The binder covers a surface of a gammaproteobacterial DUF2914 domain-containing protein that consists mostly of β-strands, with hydrophobic and charged side chains intermixed. The starting binder lays two helices and a long connecting segment, including a short strand, across it.

Target: MKISLSRFILFTTMAWCLVNTPAHAQDGIWDRDHIARGILTSGIEDREPVDDLGTETVHPGNAEWRVYFFTQVLQQNDMEIAHLWFHGGELVAEVALPIGSENWRTYSSKVIRPQDSGDWRVLVVNSEQEMLLEYNFYVAGSE

Starting binder: MKTKKESLLELIAAIDKAMKKYPGKGSVQPDDIEAGNLDSPDGWYRPVALAFIKSVLEKELKKVEQ

Here is the predicted structure of the unmutated complex.
Amino acid sequence: MKISLSRFILFTTMAWCLVNTPAHAQDGIWDRDHIARGILTSGIEDREPVDDLGTETVHPGNAEWRVYFFTQVLQQNDMEIAHLWFHGGELVAEVALPIGSENWRTYSSKVIRPQDSGDWRVLVVNSEQEMLLEYNFYVAGSE
Amino acid sequence: MKTKKESLLELIAAIDKAMKKYPGKGSVQPDDIEAGNLDSPDGWYRPVALAFIKSVLEKELKKVEQ
Repeated sequence: MKISLSRFILFTTMAWCLVNTPAHAQDGIWDRDHIARGILTSGIEDREPVDDLGTETVHPGNAEWRVYFFTQVLQQNDMEIAHLWFHGGELVAEVALPIGSENWRTYSSKVIRPQDSGDWRVLVVNSEQEMLLEYNFYVAGSE
Repeated sequence: MKTKKESLLELIAAIDKAMKKYPGKGSVQPDDIEAGNLDSPDGWYRPVALAFIKSVLEKELKKVEQ
């Protein structure tokens, strides 16, 4: 009776964990000394994001849904940063943004249509060839 | 699940594909970009050269391979 119990417990736990692990997008680079906040949001009001869509969101079904990537950038004055947008492993947008002070808020945005579901990524880099942030997110289809 | 090295190699391949698709322009130019800065009333932005993006990714790849 004692012999068979220990083998079952070990293998069952290992298999369950592997099957149920979700794809997490936030294991990427995040230079917290230079990017205080990186927020995927549905809008910007009063120079701040209105919400935080996180790394998994559901398309609302609108023909055109604009999604914003907000960055609060520290200690990058006299440089530029860039937001690089990828969808399904393809580069779809690249935007260079000037940094005017030691604490600077800036954004870029993309329209996401219902057929543009799937895996998205925003990379944030600076004009000194440094990668500051890798933000992965998933958009579930509305249908 | 992809490793960091595999992810970077795929991103570099994506830039190479974009460079072939846009050879005379040096950048991807979608028509639905809006961007700006929030700490000044003067908002501007510009495209980024694909060769620069590739150089950033290649530099990051070297860190992972060390």

All structures and outcomes here are computed predictions about the interface, not measurements. Each candidate changes the template, the best binder so far, and is compared with it.

## Candidate 1: K17L+N37I+R46Q

Binder K17 and R46 form salt bridges with target E90 and E80, and N37 lies against target W104. Under these changes, predicted binding is worse. I37 adds target L97 and P98, but both bridges disappear, which may outweigh that gain.

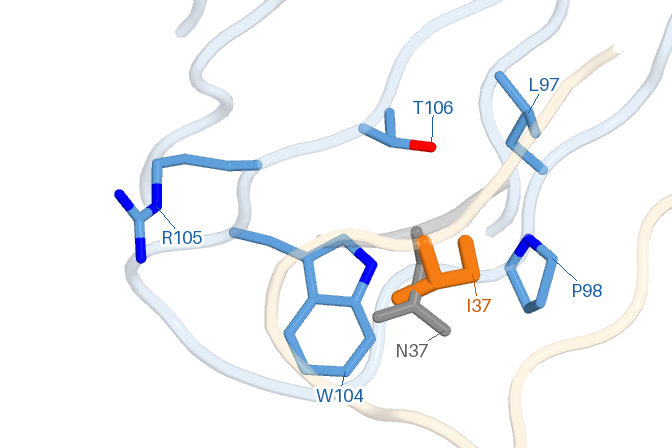
N37I near target L97, P98 and W104, with the old side chain gray, the new one orange and target residues blue. Here and below, any dashes link polar atoms that lie close in one sampled model; a bond that most other predictions lack is treated as absent in the text.

## Candidate 2: P47F

Binder P47 only grazes target E94 and A96. The predicted effect on binding is unfavorable. The phenylalanine merely brushes E94, so the loop may give up proline's rigidity for little return.

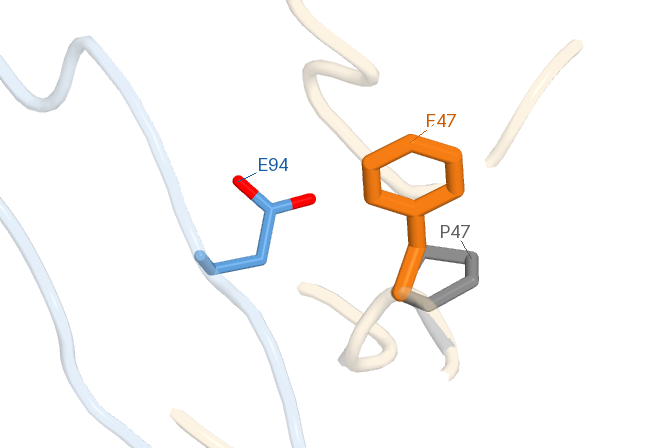
P47F beside target E94.

## Candidate 3: K17L+I33V+V56W

Binder K17 pairs with target E90, I33 touches target A93, V95 and K110, and V56 meets target V125 and Q129. The modelled interface is plausibly much less stable, with no reliable placement of the binder. Tryptophan may crowd the site, but its effect is not isolated.

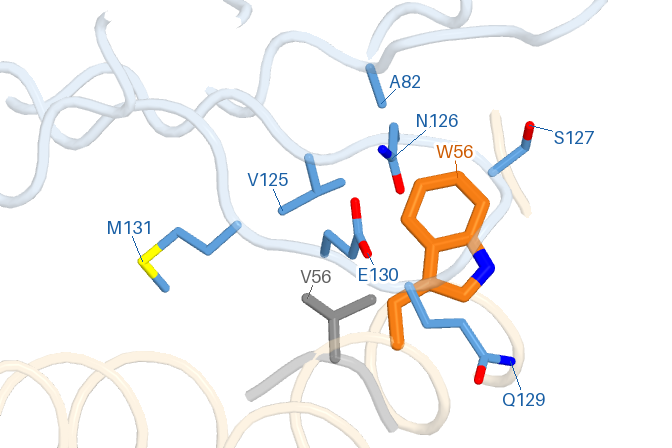
V56W near target V125, Q129 and M131.

## Candidate 4: L38F+F52H+K59Q

Binder L38 nestles among target I44, R47, F70, R105 and Y107. Binder F52 and K59 touch target Q129, and F52 also meets S127. The binder is now expected to bind far less readily. Its position becomes uncertain, leaving no contacts to show which change is responsible.

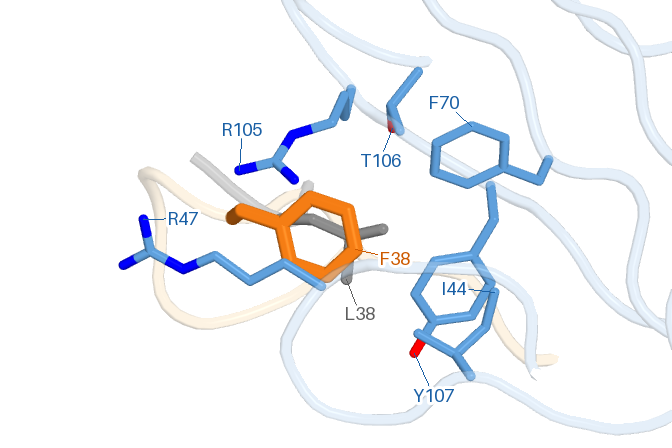
L38F among target I44, R47, F70 and Y107.

## Candidate 5: I15D

Binder I15 rests on target F86 and L91. With aspartate here, predicted binding is far worse, and no dependable arrangement emerges. Burying a charge against this hydrophobic patch is probably costly.

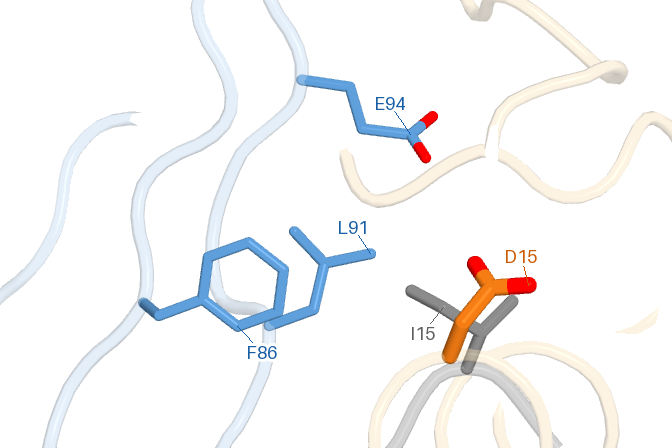
I15D beside target F86 and L91.

## Candidate 6: A35L

Binder A35, in the short strand, touches target S108. The computed effect on binding is unfavorable. Leucine reaches target V95 and L97, while binder V48 loses V95, suggesting that the extra bulk displaces existing packing.

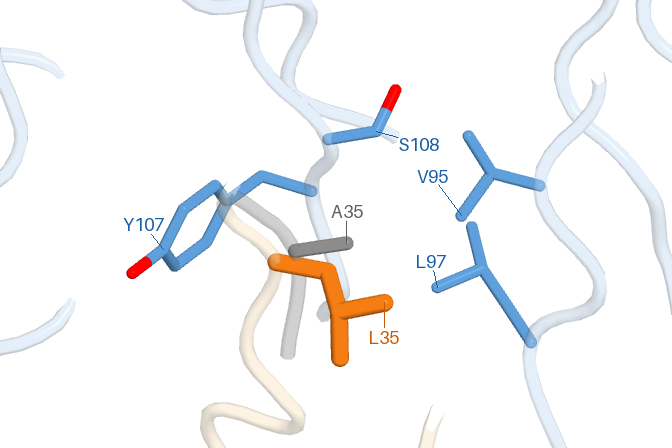
A35L near target V95, L97 and S108.

## Candidate 7: M1I+I15F+E34D

Binder M1 skims target D27, and I15 contacts target F86 and L91. Binder E34 forms a salt bridge with target R66 and hydrogen bonds with S109. The predicted interface is plausibly far less stable, and the binder cannot be placed with confidence. A bulkier residue 15 or a shorter acid at 34 could each contribute.

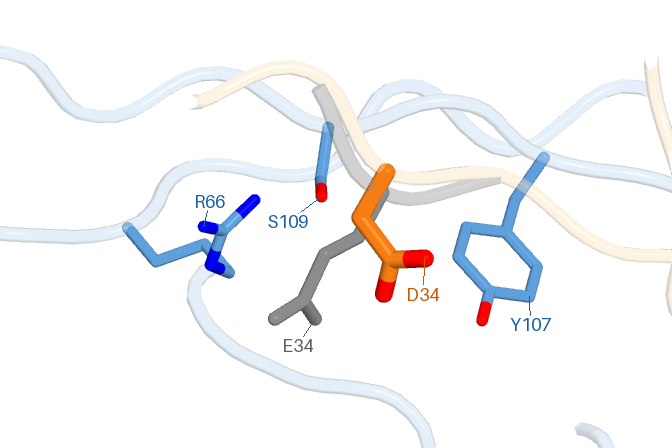
E34D near target R66 and S109.

## Candidate 8: V48I

Binder V48 lies over target E94, V95 and A96. The binder is now predicted to bind less readily. Isoleucine keeps those neighbors and adds target A82, so the contacts do not explain the decline.

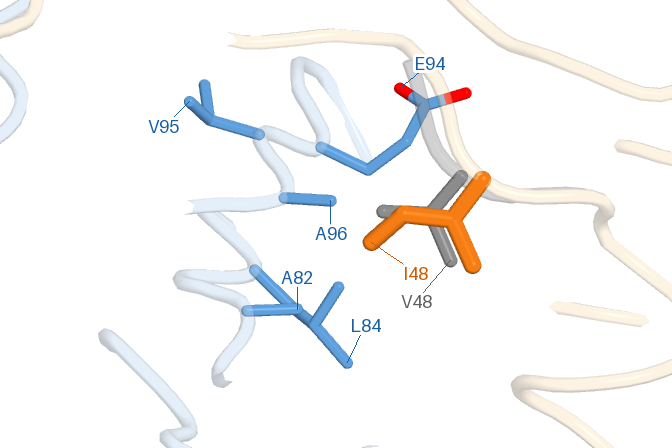
V48I near target A82, E94, V95 and A96.

## Candidate 9: A14L+A35K+S40D

Binder A14 lightly contacts target F86, G89, E90 and L91, while A35 touches target S108 and S40 meets target W104. Predicted binding is much worse, with no trustworthy model of the complex. Replacing small residues may cause crowding, though the changes cannot be separated.

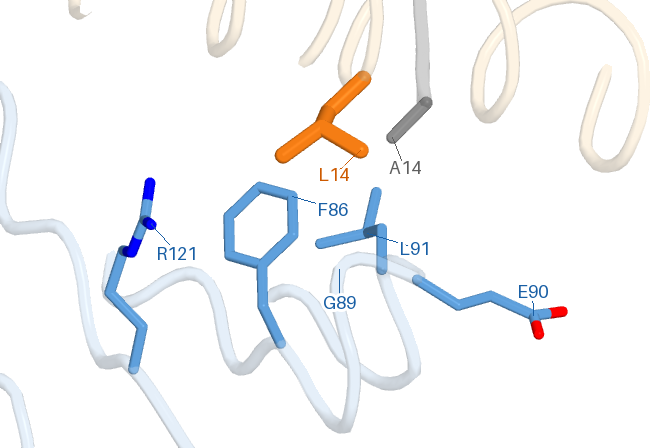
A14L near target F86, G89, E90 and L91.

## Candidate 10: K20E+P47F+A49P

Binder K20 and A49 have no lasting target contacts, and P47 grazes target E94 and A96. The predicted effect on binding is favorable, and this becomes the template.

F47 now rests against target E94, which gains hydrogen bonds to the backbones of binder Q29 and V48. Binder K21 replaces K17 as the partner of target E90. Since P47F alone was unfavorable, its companions matter. P49 may stiffen the loop in a useful shape, but neither companion is tested alone.

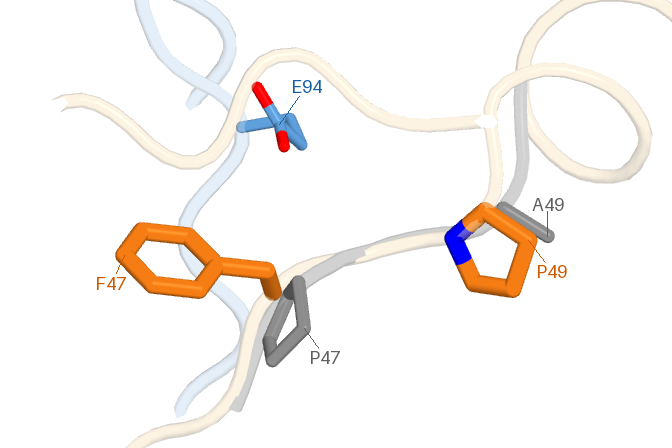
P47F+A49P near target E94.

## Candidate 11: K59E

In the new template, binder K59 hydrogen-bonds to the backbone of target E128. After the change, the modelled interface is plausibly much less stable. Glutamate keeps no consistent contact, probably because it cannot donate that bond and is repelled by this acidic loop.

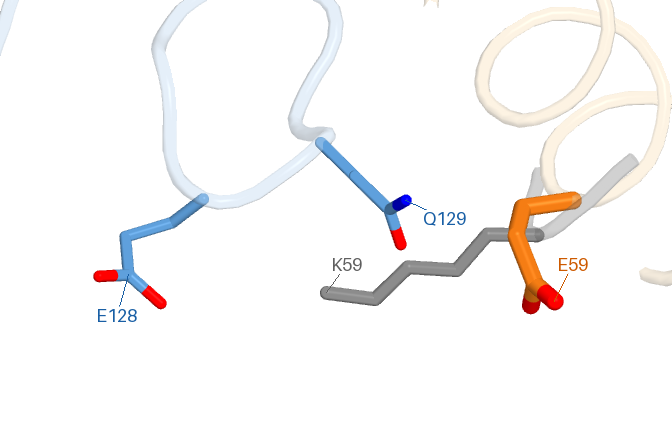
K59E near target E128 and Q129.

## Candidate 12: V28I+Q29L+F47P

Binder V28 touches target L91, V92 and E94, the Q29 backbone bonds to E94, and F47 leans on it. The binder is expected to bind less readily. I28 loses V92, P47 makes only slight contact, and the backbone bonds from binder positions 29 and 48 to E94 vanish. Undoing that arrangement is a likely cause.

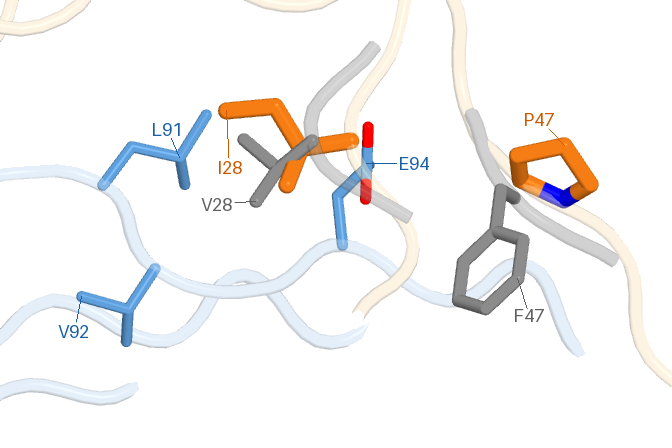
V28I and F47P near target L91, V92 and E94.

## Candidate 13: L38F

Binder L38 fills the pocket of target I44, R47, F70, R105 and Y107, with backbone hydrogen bonds to both arginines. Under this change, predicted binding is far worse. Phenylalanine keeps the same neighbors but loses the R47 bond, and binder D32 and D39 lose hydrogen bonds too. The ring probably fits poorly and shifts the segment.

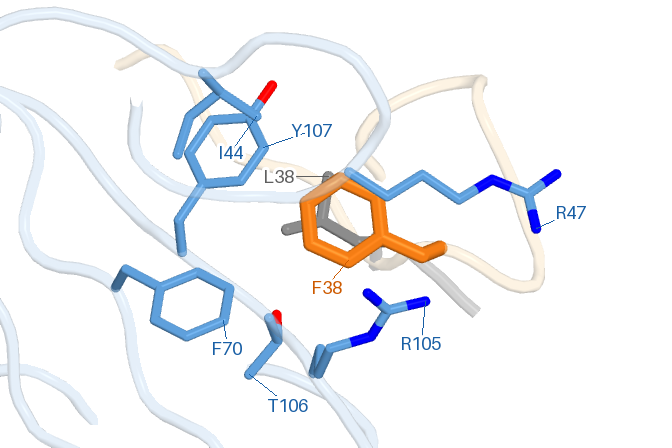
L38F among target I44, R47, F70, R105 and Y107.

## Candidate 14: R46K

Binder R46 forms a salt bridge with target E80 and pairs backbones with target A96. The computed effect on binding is strongly unfavorable. Lysine retains both interactions, yet binder F47 loses its contact with target E94, and V48 its backbone bond there. Arginine's longer, broader side chain may hold the loop in place.

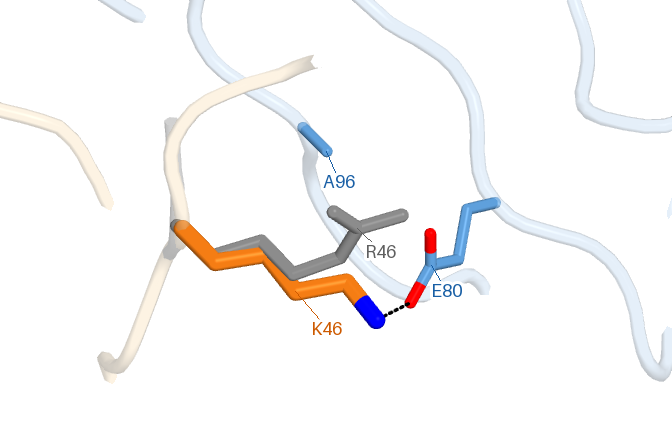
R46K beside target E80 and A96.

## Candidate 15: E34G+R46T+I53L

Binder E34 and R46 pair with target R66 and E80, while I53 contacts target L84 and E94. The predicted interface is plausibly far less stable. L53 keeps its neighbors, but G34 and T46 retain only backbone pairing, so the missing salt bridges are the likeliest explanation.

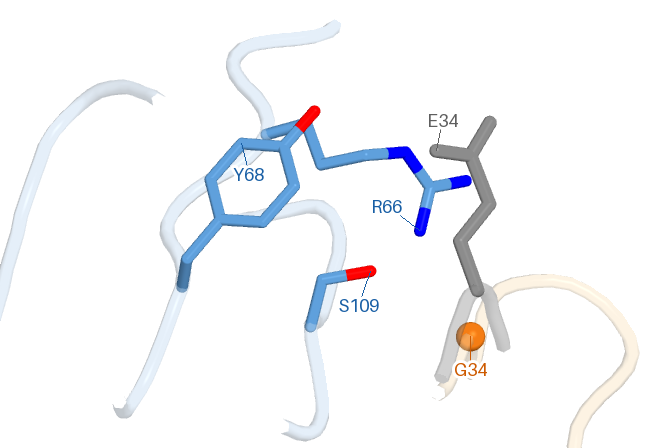
E34G near target R66 and S109.

## Candidate 16: V48N

Binder V48 pairs backbones with target E94 and touches E94 and A96. The binder is now predicted to bind much less readily. Asparagine hydrogen-bonds to E94, but the backbone pairing and A96 contact are lost, and binder V28 leaves E94. A polar group seems a poor substitute for valine's compact fit.

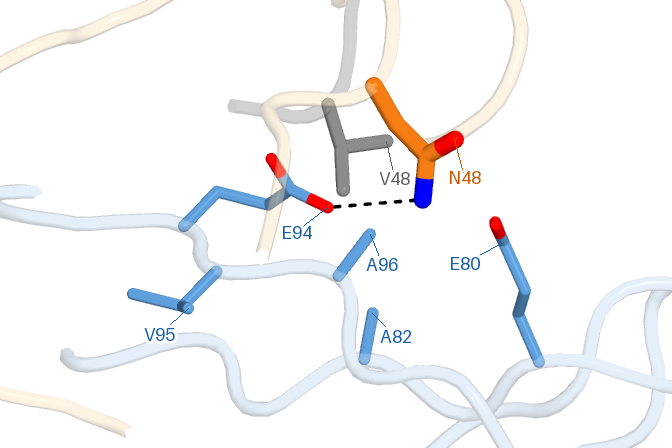
V48N near target E94, V95 and A96.

## Candidate 17: L11E

Binder L11 lies against target F86, R121 and L123. Predicted binding is essentially unaffected, and the template stays. Glutamate loses L123 but forms a salt bridge with R121, while binder K21 loses its bridge to target E90. These effects may roughly cancel.

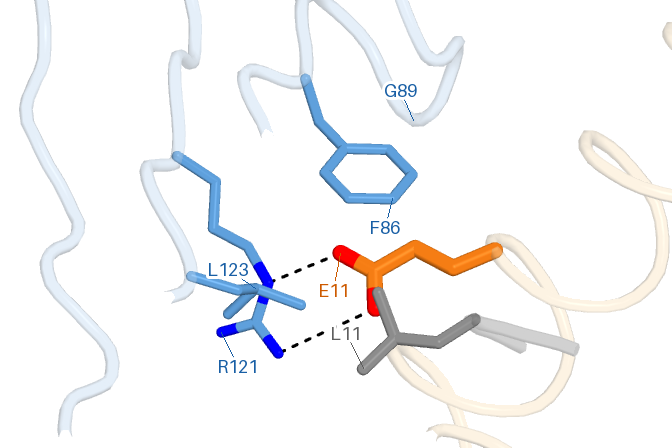
L11E near target F86, R121 and L123.

## Candidate 18: W44E

Binder W44 only brushes target L97 and P98. The predicted effect on binding is favorable, and the change is carried forward. Glutamate also makes little contact, but binder N37 and Y45 now reach target L97, and N37 hydrogen-bonds to the target P98 backbone. Removing the large ring may let these neighbors settle closer.

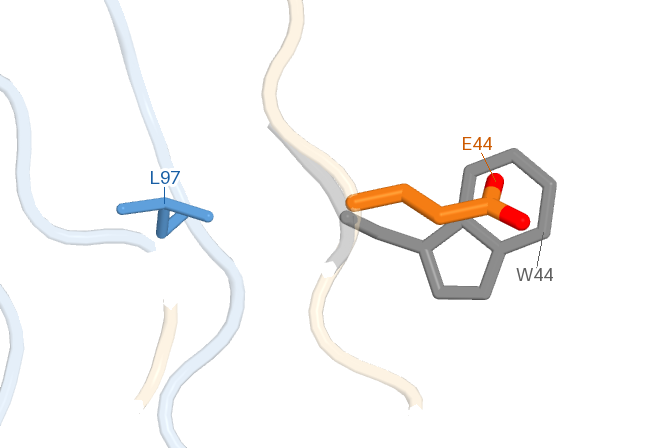
W44E near target L97.

## Candidate 19: L57M

Binder L57 makes glancing contact with target L123 and M131. The modelled interface is plausibly as stable as before, so the template is retained. Methionine also skims target F86, while binder L11 loses target R121. A similar hydrophobic residue seems to matter little at this peripheral position.

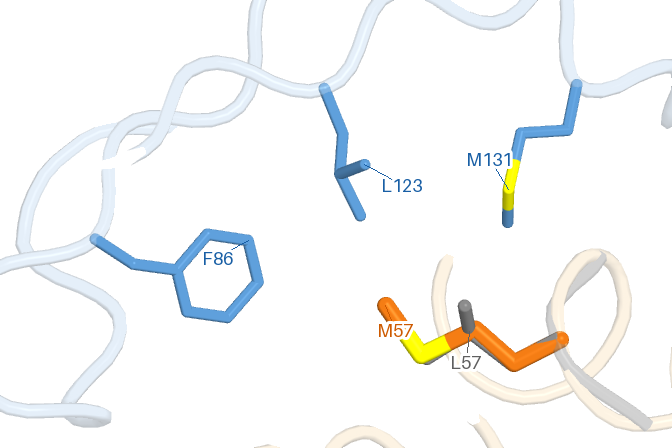
L57M near target F86, L123 and M131.

## What the predictions favor

The best design is candidate 18, carrying K20E+W44E+P47F+A49P. Its interface is modelled with confidence, and its predicted binding is far better than the starting binder's.

Final binder: MKTKKESLLELIAAIDKAMEKYPGKGSVQPDDIEAGNLDSPDGEYRFVPLAFIKSVLEKELKKVEQ

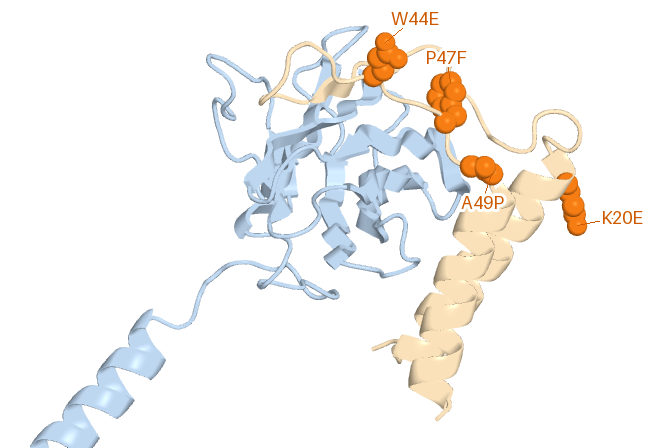
The final complex, with the target pale blue, the binder pale orange and side chains that differ from the start as orange spheres.

The predictions favor a binder that follows the target's strands, pairing the backbones of binder E34, G36 and L38 with target S109, Y107 and R105, and those of binder R46 and V48 with target A96 and E94. Both gains come from changing residues with little direct contact, apparently improving how their neighbors sit.

Hydrophobic positions need a close fit. The models prefer leucine at binder 38 for the pocket around target F70, isoleucine at 15 for target F86 and L91, valine at 48 and a small alanine at 35. Among charged residues, they favor arginine at binder 46 for target E80 and lysine at 59 for the target E128 loop. Glutamate at 34, facing target R66, also looks worth keeping, though it is only changed in combinations. Binder positions 11 and 57 tolerate the substitutions tried.

The changes to avoid are extra bulk at binder 35, 38 or 48, an acid at 15 or 59, asparagine at 48, lysine in place of R46, and phenylalanine at 47 without the changes that accompany it.